User: What surface does this antibody Fv cover on its target, an acyl-CoA thioesterase from Thermodesulfobacteriota?

Target: MPDPFVHRQKVRFRDTDCQGHVFNANYFAYFDDAVTDFLEARGVPYPLVTERGHDMVLVRAECDFRSAAVLGEELAIEVGVERFGRTSFTFVLRATETGSGRTVAEGREVYVVLDRTTGRPCPVPEYLKTALGG

Starting Fv: VH: QVQLVQSGAEVKKPGASVKLSCKASGFTNNLNPISWVRQAPGQGLEWMGEIVMYFGVTNYAQKFQGRVTITADTSTSTAYMELSSLRSEDTAVYYCARQHLFDYYFSGDSSDDDINSWGQGTLVTVSS VL: DIQMTQSPSSLSASVGDKVTITCHASQGTEDFLAWYQQKPGKAPKPLIYAASSLQSGVPSRFSGGGSGADYTLTISSLQPEDFATYYCQQLYGLPVTFGQGTKVEIK

The two are predicted to dock like this:
Amino acid sequence: MPDPFVHRQKVRFRDTDCQGHVFNANYFAYFDDAVTDFLEARGVPYPLVTERGHDMVLVRAECDFRSAAVLGEELAIEVGVERFGRTSFTFVLRATETGSGRTVAEGREVYVVLDRTTGRPCPVPEYLKTALGG
Amino acid sequence: QVQLVQSGAEVKKPGASVKLSCKASGFTNNLNPISWVRQAPGQGLEWMGEIVMYFGVTNYAQKFQGRVTITADTSTSTAYMELSSLRSEDTAVYYCARQHLFDYYFSGDSSDDDINSWGQGTLVTVSS
Amino acid sequence: DIQMTQSPSSLSASVGDKVTITCHASQGTEDFLAWYQQKPGKAPKPLIYAASSLQSGVPSRFSGGGSGADYTLTISSLQPEDFATYYCQQLYGLPVTFGQGTKVEIK
């Protein structure tokens, strides 16, 4: 197993709500940043995918909120690929607070691969499957 | 319940155009294409083209390029197919069908709404 | 274009028989393959999608098999309602193409 990819995220004032915690919707923004960095680290940044004539569309996302995070804390967001379908793949994400080690949030995101010329779902191309661990 | 309901039968003269509708319901995503397929009397099935409603992108069989236009209204979940310059050999039953290309696995949500579904068919008769 | 060739073009069988229909694609289709049943005056009825997955509401006597360029539809024990024409369809390449059909008739 390769070492997991980890994205580091500081909780910023703008991320918190009037209860003093990260507003739940902002975990999806954190996950998007983590996925972007993961793709870059694996040598398949999004511009490369589009240059190769493909696209990736998020069609389902879910997040379990396990504990709150507050201003000044740092989250370690682990990104991996859980599975490949014929035309899709699923990211799994796990955010932990670095000081305490507690699990803050866990997510899963399904992406569909498209052929940019036809707009159709298409098989996950080998360059992408290989880079993501398939 | 997944359904595709098509507009009624049409009788046309050669040289005219026809525009058929296909109202889709019960689907949770528009990434799988809606195809138009025809069947002339006593013949097999012939794909004419498709639309991916999520993006509005169309793909046409070369045989029909220039005569067929497929459109959609996502607010009513309705696809349309217009065939121009009709000839007697265009007499056929025209079907719309939702084609399964997107495979989707998600805990607690295996989606039967991504399976193939066909409309009831619309007879178009082209005669003098 | 991906040409789809079904075998046989027609067959005669009795209730209770096992029936196998094959579909050969001129190139691999990555299991983007469907099977349909059609009775006169009716729309095609989906039976199998993704080469081997049974459409909801279809009896378990129907099964799909094969991979790559060669696929099969099997009816394990033919019933009176199964006398119809069967089509395969590839959805991998554009244009989408169908087999020419296989007519299953009562012996």

Reply: It covers valine-rich strands and neighboring loops, dotted with arginines. Structures and outcomes here are all computed, not measured, with each effect inferred by comparing predicted interfaces. Numbering runs sequentially along each chain, and each mutant is built on and compared with the incumbent, the best design so far.

User: Heavy-chain CDR-H3 Tyr105 grazes target Arg83, Thr90 and Val110, and its neighbor Asp109 forms a salt bridge with target Arg60. What do p.Tyr105Phe and p.Asp109Phe do?

Reply: The mutant ranks about level. Heavy-chain Phe105 rests against Arg83, while Phe109 only brushes Arg60. The salt bridge seems dispensable, unless the new packing offsets its loss.

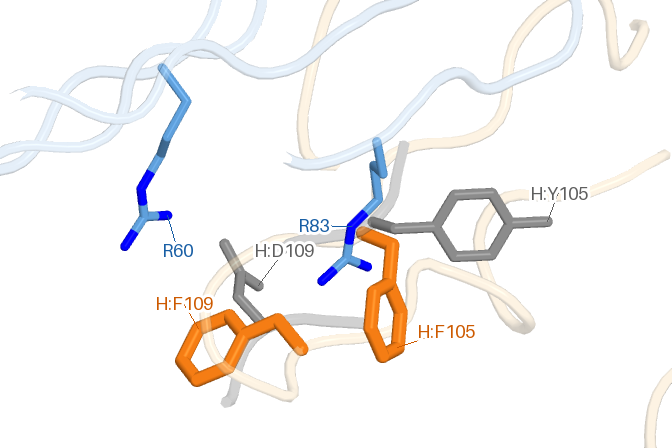
Heavy-chain p.Tyr105Phe and p.Asp109Phe near target Arg60 and Arg83, with old side chains gray, new ones orange and target residues blue. Dashes in these pictures mark polar contacts in a single prediction; the description keeps to bonds found in a majority of the models.

User: What about heavy-chain p.Leu31Tyr in CDR-H1, where leucine lies against target Val59 and Val112?

Reply: Predicted binding is essentially unchanged. Tyrosine retains only Val59, so the larger ring apparently adds nothing.

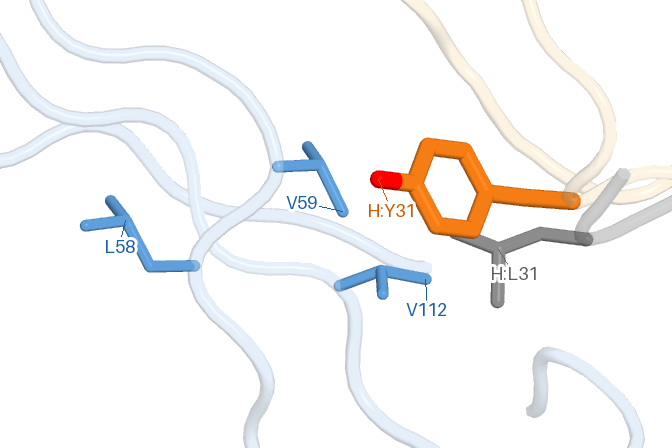
Heavy-chain p.Leu31Tyr with target Leu58, Val59 and Val112.

User: Heavy-chain Leu101 in CDR-H3 contacts target Arg120 and Pro121, and its backbone hydrogen-bonds to Thr87. How does p.Leu101Phe fare?

Reply: The calculation has no preference. Phenylalanine preserves the packing, as suits another hydrophobe, though the Thr87 bond goes, as does heavy-chain Asp103's salt bridge with target Arg86.

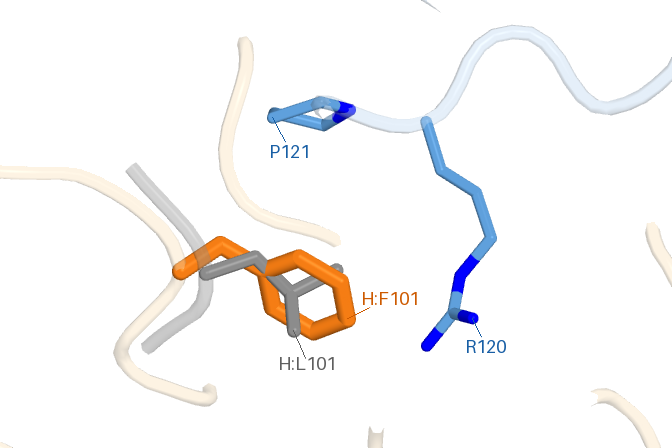
Heavy-chain p.Leu101Phe with target Arg120 and Pro121.

User: And replacing both those leucines, with heavy-chain p.Leu31Tyr and p.Leu101Gln?

Reply: That ranks worse. The tyrosine again touches only target Val59; glutamine hydrogen-bonds to target Pro121's backbone but gives up leucine's packing. Since the tyrosine alone is neutral, lost hydrophobic contact at heavy-chain 101 is the likelier cause.

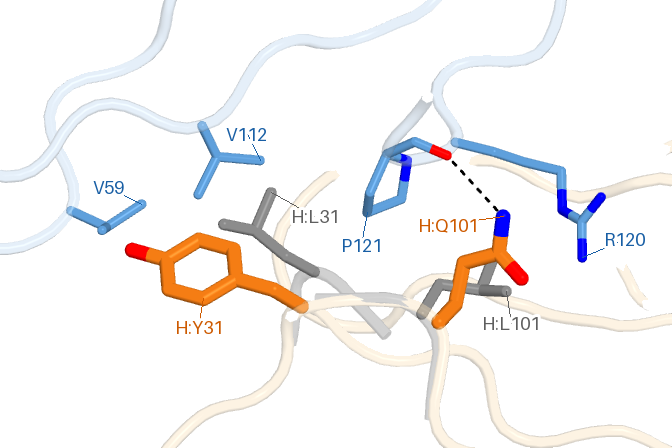
Heavy-chain p.Leu101Gln and p.Leu31Tyr with target Val59, Val112, Arg120 and Pro121.

User: Heavy-chain Tyr104 hydrogen-bonds to target Arg60 and lies against it and Val110. What of p.Tyr104Asp, with heavy-chain p.Asn29Phe and light-chain p.Gln55Asp at positions lacking stable contacts?

Reply: The ranking hardly moves. None of the new residues engages the target steadily, suggesting the tyrosine's contacts are expendable.

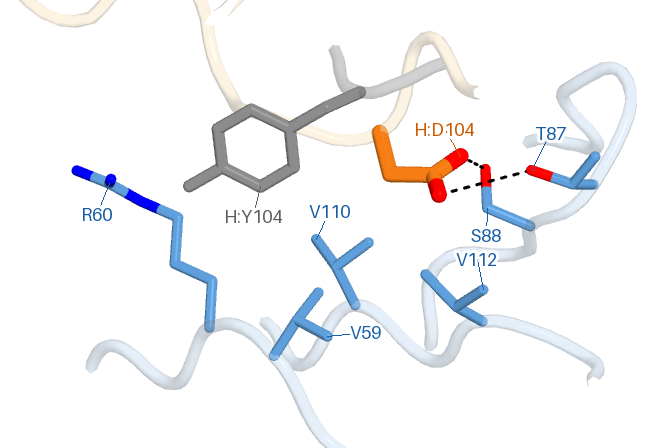
Heavy-chain p.Tyr104Asp with target Val59, Arg60 and Val110.

User: Does light-chain p.Ala50Lys matter? This CDR-L2 alanine skims target Arg86.

Reply: It is neither favored nor disfavored. Lysine lies along Arg86, and heavy-chain Tyr105 gains a backbone hydrogen bond to target Arg83. Like-charge repulsion may cancel the added contact.

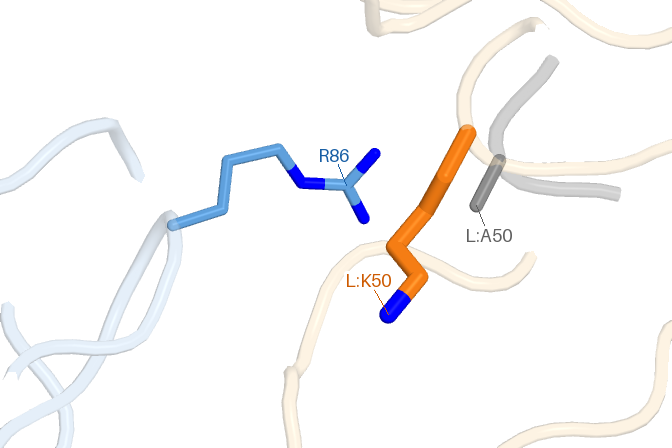
Light-chain p.Ala50Lys with target Arg86.

User: In the heavy chain, Asn59 touches target Thr118 and hydrogen-bonds to its backbone, Phe102 nestles against target Val59, Val112 and Pro121, and Ser107 grazes target Arg108. What follows from p.Asn59Glu, p.Phe102Asp and p.Ser107Thr?

Reply: The mutant is predicted to bind more weakly. All three new side chains make only glancing contact. Replacing a ring on a hydrophobic patch with a carboxylate is plausibly costly, but the lost Thr118 bond could also matter.

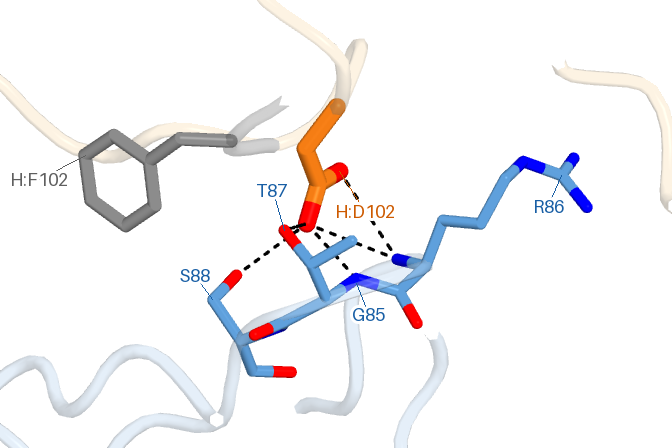
Heavy-chain p.Phe102Asp near target Arg86, Thr87 and Ser88, with the old binder laid onto the new pose.

User: Heavy-chain Phe106 spans target Arg60, Glu62, Arg108 and Val110. What happens with p.Phe106Ile?

Reply: It is a comparable predicted binder. Isoleucine keeps Arg60 and Glu62, so a smaller hydrophobe seems sufficient in this pose.

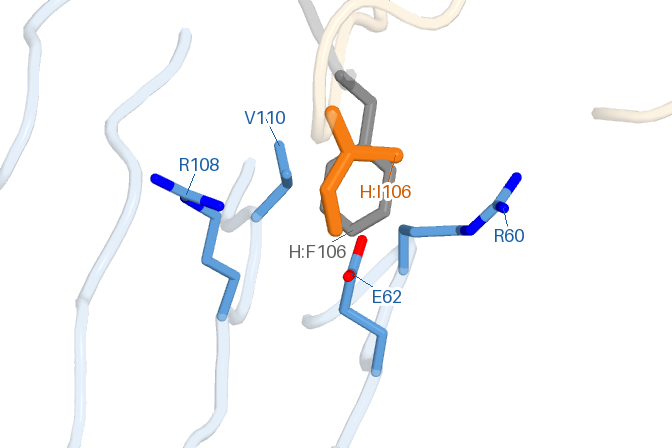
Heavy-chain p.Phe106Ile with target Arg60, Glu62, Arg108 and Val110.

User: Heavy-chain Asp103 pairs with target Arg86 and hydrogen-bonds along Arg86 to Ser88, while light-chain Tyr92 rests on target Pro123. How about heavy-chain p.Asp103Glu and p.Ser107Thr, at the serine near target Arg108, plus light-chain p.Tyr92Arg?

Reply: These rank about the same. Glutamate retains the salt bridge and the Ser88 backbone bond, the new arginine still covers Pro123, and threonine has no lasting contact. What survives is apparently enough.

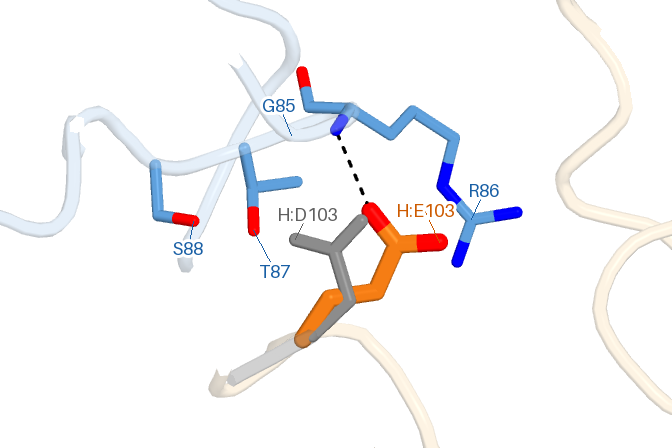
Heavy-chain p.Asp103Glu with target Arg86, Thr87 and Ser88.

User: What do prolines do, with heavy-chain p.Tyr104Pro removing the ring from target Arg60 and Val110, and light-chain p.Ala50Pro beside target Arg86?

Reply: Predicted binding holds steady. The heavy-chain proline merely brushes target Arg83, and the light-chain one meets Arg86. Heavy-chain Tyr105 now contacts Arg60, perhaps compensating.

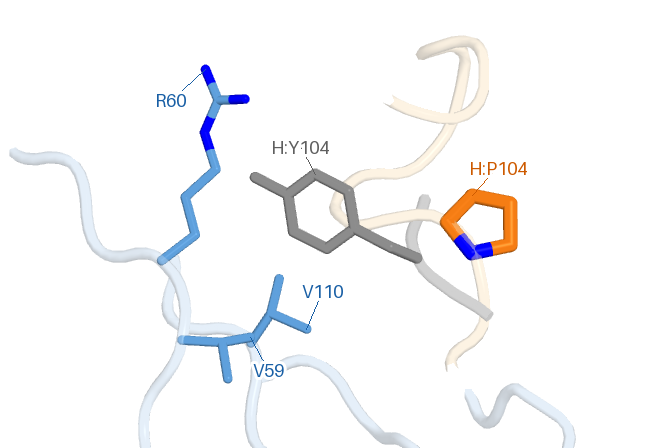
Heavy-chain p.Tyr104Pro with target Val59, Arg60 and Val110.

User: In heavy-chain CDR-H2, Val52 skims target Thr118 to Arg120 and Phe55 leans on target Leu114; in CDR-H3, His100 grazes target Arg86. What of p.Val52Ser, p.Phe55Leu and p.His100Thr?

Reply: This mutant ranks higher and becomes the incumbent. Serine hydrogen-bonds to target Gly119's backbone, leucine settles against that glycine, and threonine makes no stable contact. Heavy-chain Leu31, Tyr54 and Val57 gain target Val57, Leu114 and Thr118, respectively, although the Arg86 salt bridge is lost. Smaller side chains may let CDR-H2 sit closer, but no substitution can be credited separately.

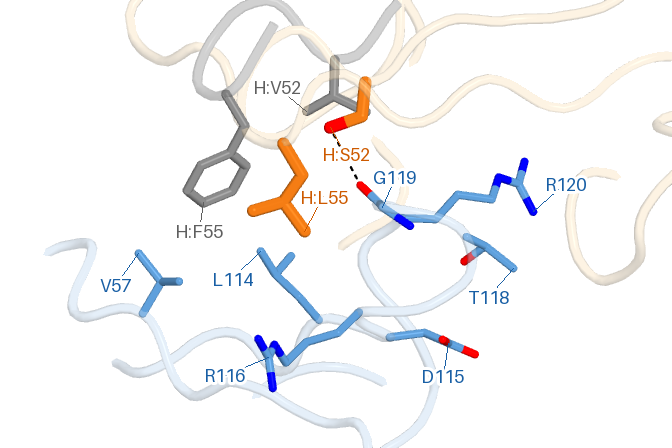
Heavy-chain p.Phe55Leu and p.Val52Ser with target Leu114, Thr118, Gly119 and Arg120.

User: Heavy-chain Tyr104 now lies on target Val59 and Val110. What does p.Tyr104Pro do alone?

Reply: The rank is much the same. Proline has no persistent contact, so this ring again seems to contribute little.

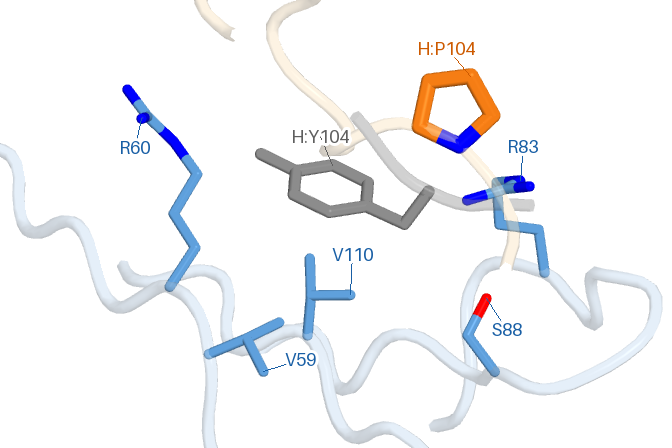
Heavy-chain p.Tyr104Pro with target Val59 and Val110.

User: And heavy-chain p.Tyr104Ile there, with light-chain p.Leu94Glu in CDR-L3, where leucine touches target Thr118 and Arg120?

Reply: The calculation disfavors the pair. Isoleucine makes no steady contact; glutamate forms a salt bridge with Arg120 but leaves Thr118. Since proline is tolerated at heavy-chain 104, suspicion falls on the glutamate. Heavy-chain Glu50 already pairs with Arg120 in the starting design, so a second acid may not repay the lost packing.

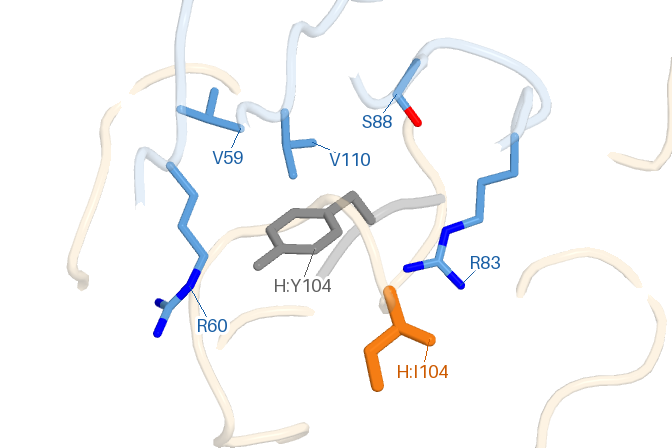
Heavy-chain p.Tyr104Ile with target Val59 and Val110.

User: Heavy-chain Leu101 still contacts target Arg120 and Pro121, and light-chain Leu91's backbone hydrogen-bonds to Arg120. How do heavy-chain p.Leu101Phe and light-chain p.Leu91Phe fare?

Reply: Together they are predicted to bind more tightly, making a new incumbent. Both keep those contacts, and heavy-chain Phe101 adds a backbone bond to target Thr87. The rings may fill the space around Arg120 better. The heavy-chain substitution is neutral in the starting design, so the gain may depend on its partner or the altered background.

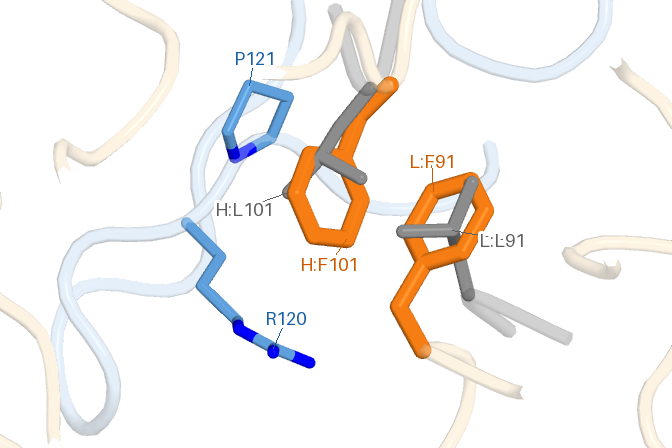
Heavy-chain p.Leu101Phe and light-chain p.Leu91Phe with target Arg120 and Pro121.

User: Heavy-chain Gln99 in CDR-H3 has no stable target contact. What about p.Gln99Asn?

Reply: It ranks better and takes over as incumbent. Asparagine has none either, but light-chain Tyr92 gains a backbone hydrogen bond to target Arg120. The effect is presumably indirect; the contacts do not show how it arises.

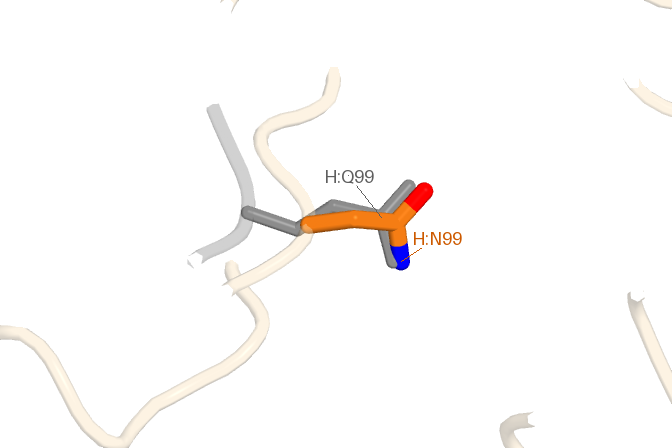
Heavy-chain p.Gln99Asn, with no target residue close enough to draw.

User: Heavy-chain Phe101 sits on target Arg120 and Pro121, heavy-chain Phe106 now covers target Val59, Ser88, Val110 and Val112, and light-chain Tyr92 has that backbone bond. What do heavy-chain p.Phe101Arg and p.Phe106Tyr do with light-chain p.Tyr92Asn?

Reply: The mutant is a far poorer predicted binder. Arginine keeps the packing and bonds to Pro121's backbone, but brings positive charge beside Arg120. The new tyrosine loses the valine patch, perhaps because its hydroxyl resists burial, and asparagine only grazes Arg120. Any of these could contribute.

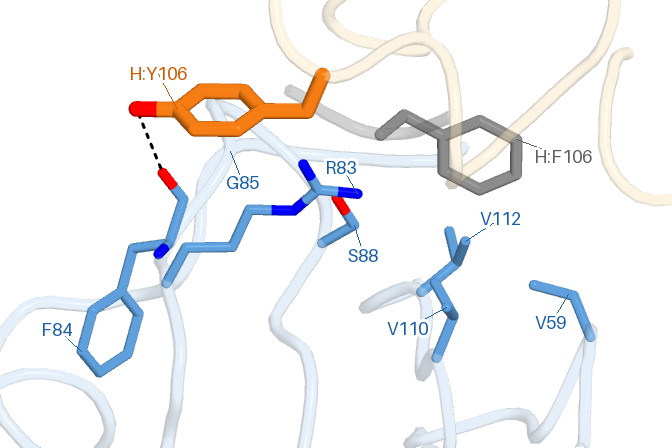
Heavy-chain p.Phe106Tyr with target Val59, Ser88, Val110 and Val112.

User: Which design is best overall?

Reply: The incumbent carrying heavy-chain p.Val52Ser, p.Phe55Leu, p.Gln99Asn, p.His100Thr and p.Leu101Phe, plus light-chain p.Leu91Phe. It ranks far higher than the start, with a confidently predicted interface.

Sequence: VH: QVQLVQSGAEVKKPGASVKLSCKASGFTNNLNPISWVRQAPGQGLEWMGEISMYLGVTNYAQKFQGRVTITADTSTSTAYMELSSLRSEDTAVYYCARNTFFDYYFSGDSSDDDINSWGQGTLVTVSS VL: DIQMTQSPSSLSASVGDKVTITCHASQGTEDFLAWYQQKPGKAPKPLIYAASSLQSGVPSRFSGGGSGADYTLTISSLQPEDFATYYCQQFYGLPVTFGQGTKVEIK

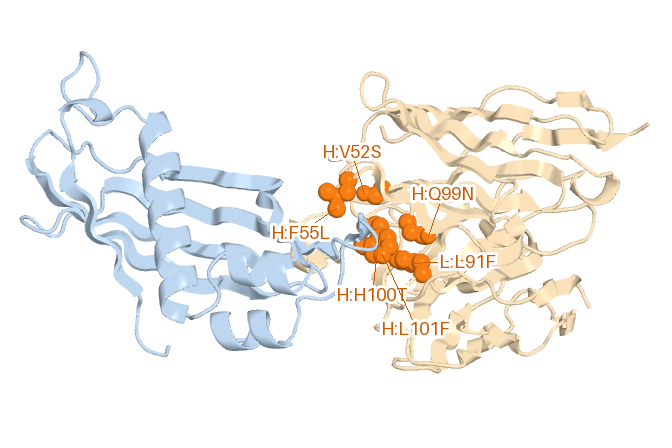
The whole final complex, with the target pale blue, the binder pale orange and side chains that differ from the start as orange spheres.

User: What does this target want from a binder?

Reply: The predictions favor enclosing target Arg120 and Pro121 with hydrophobes at heavy-chain 101 and light-chain 94, an acid at heavy-chain 50, and backbone bonds from light-chain Phe91 and Tyr92. The target's valine patch suits heavy-chain Leu31, Phe102 and Phe106. Target Thr118 and Gly119 suit compact heavy-chain Ser52 and Leu55, with Asn59 supplying another hydrogen bond. Behind the interface, asparagine is favored over glutamine at heavy-chain 99.

Heavy-chain 104 is permissive, and salt bridges to target Arg60 and Arg86 appear optional. The predictions argue against polar or charged replacements at heavy-chain 101, 102 and 106 or light-chain 94, even when they add a bond, though each appears only alongside other substitutions.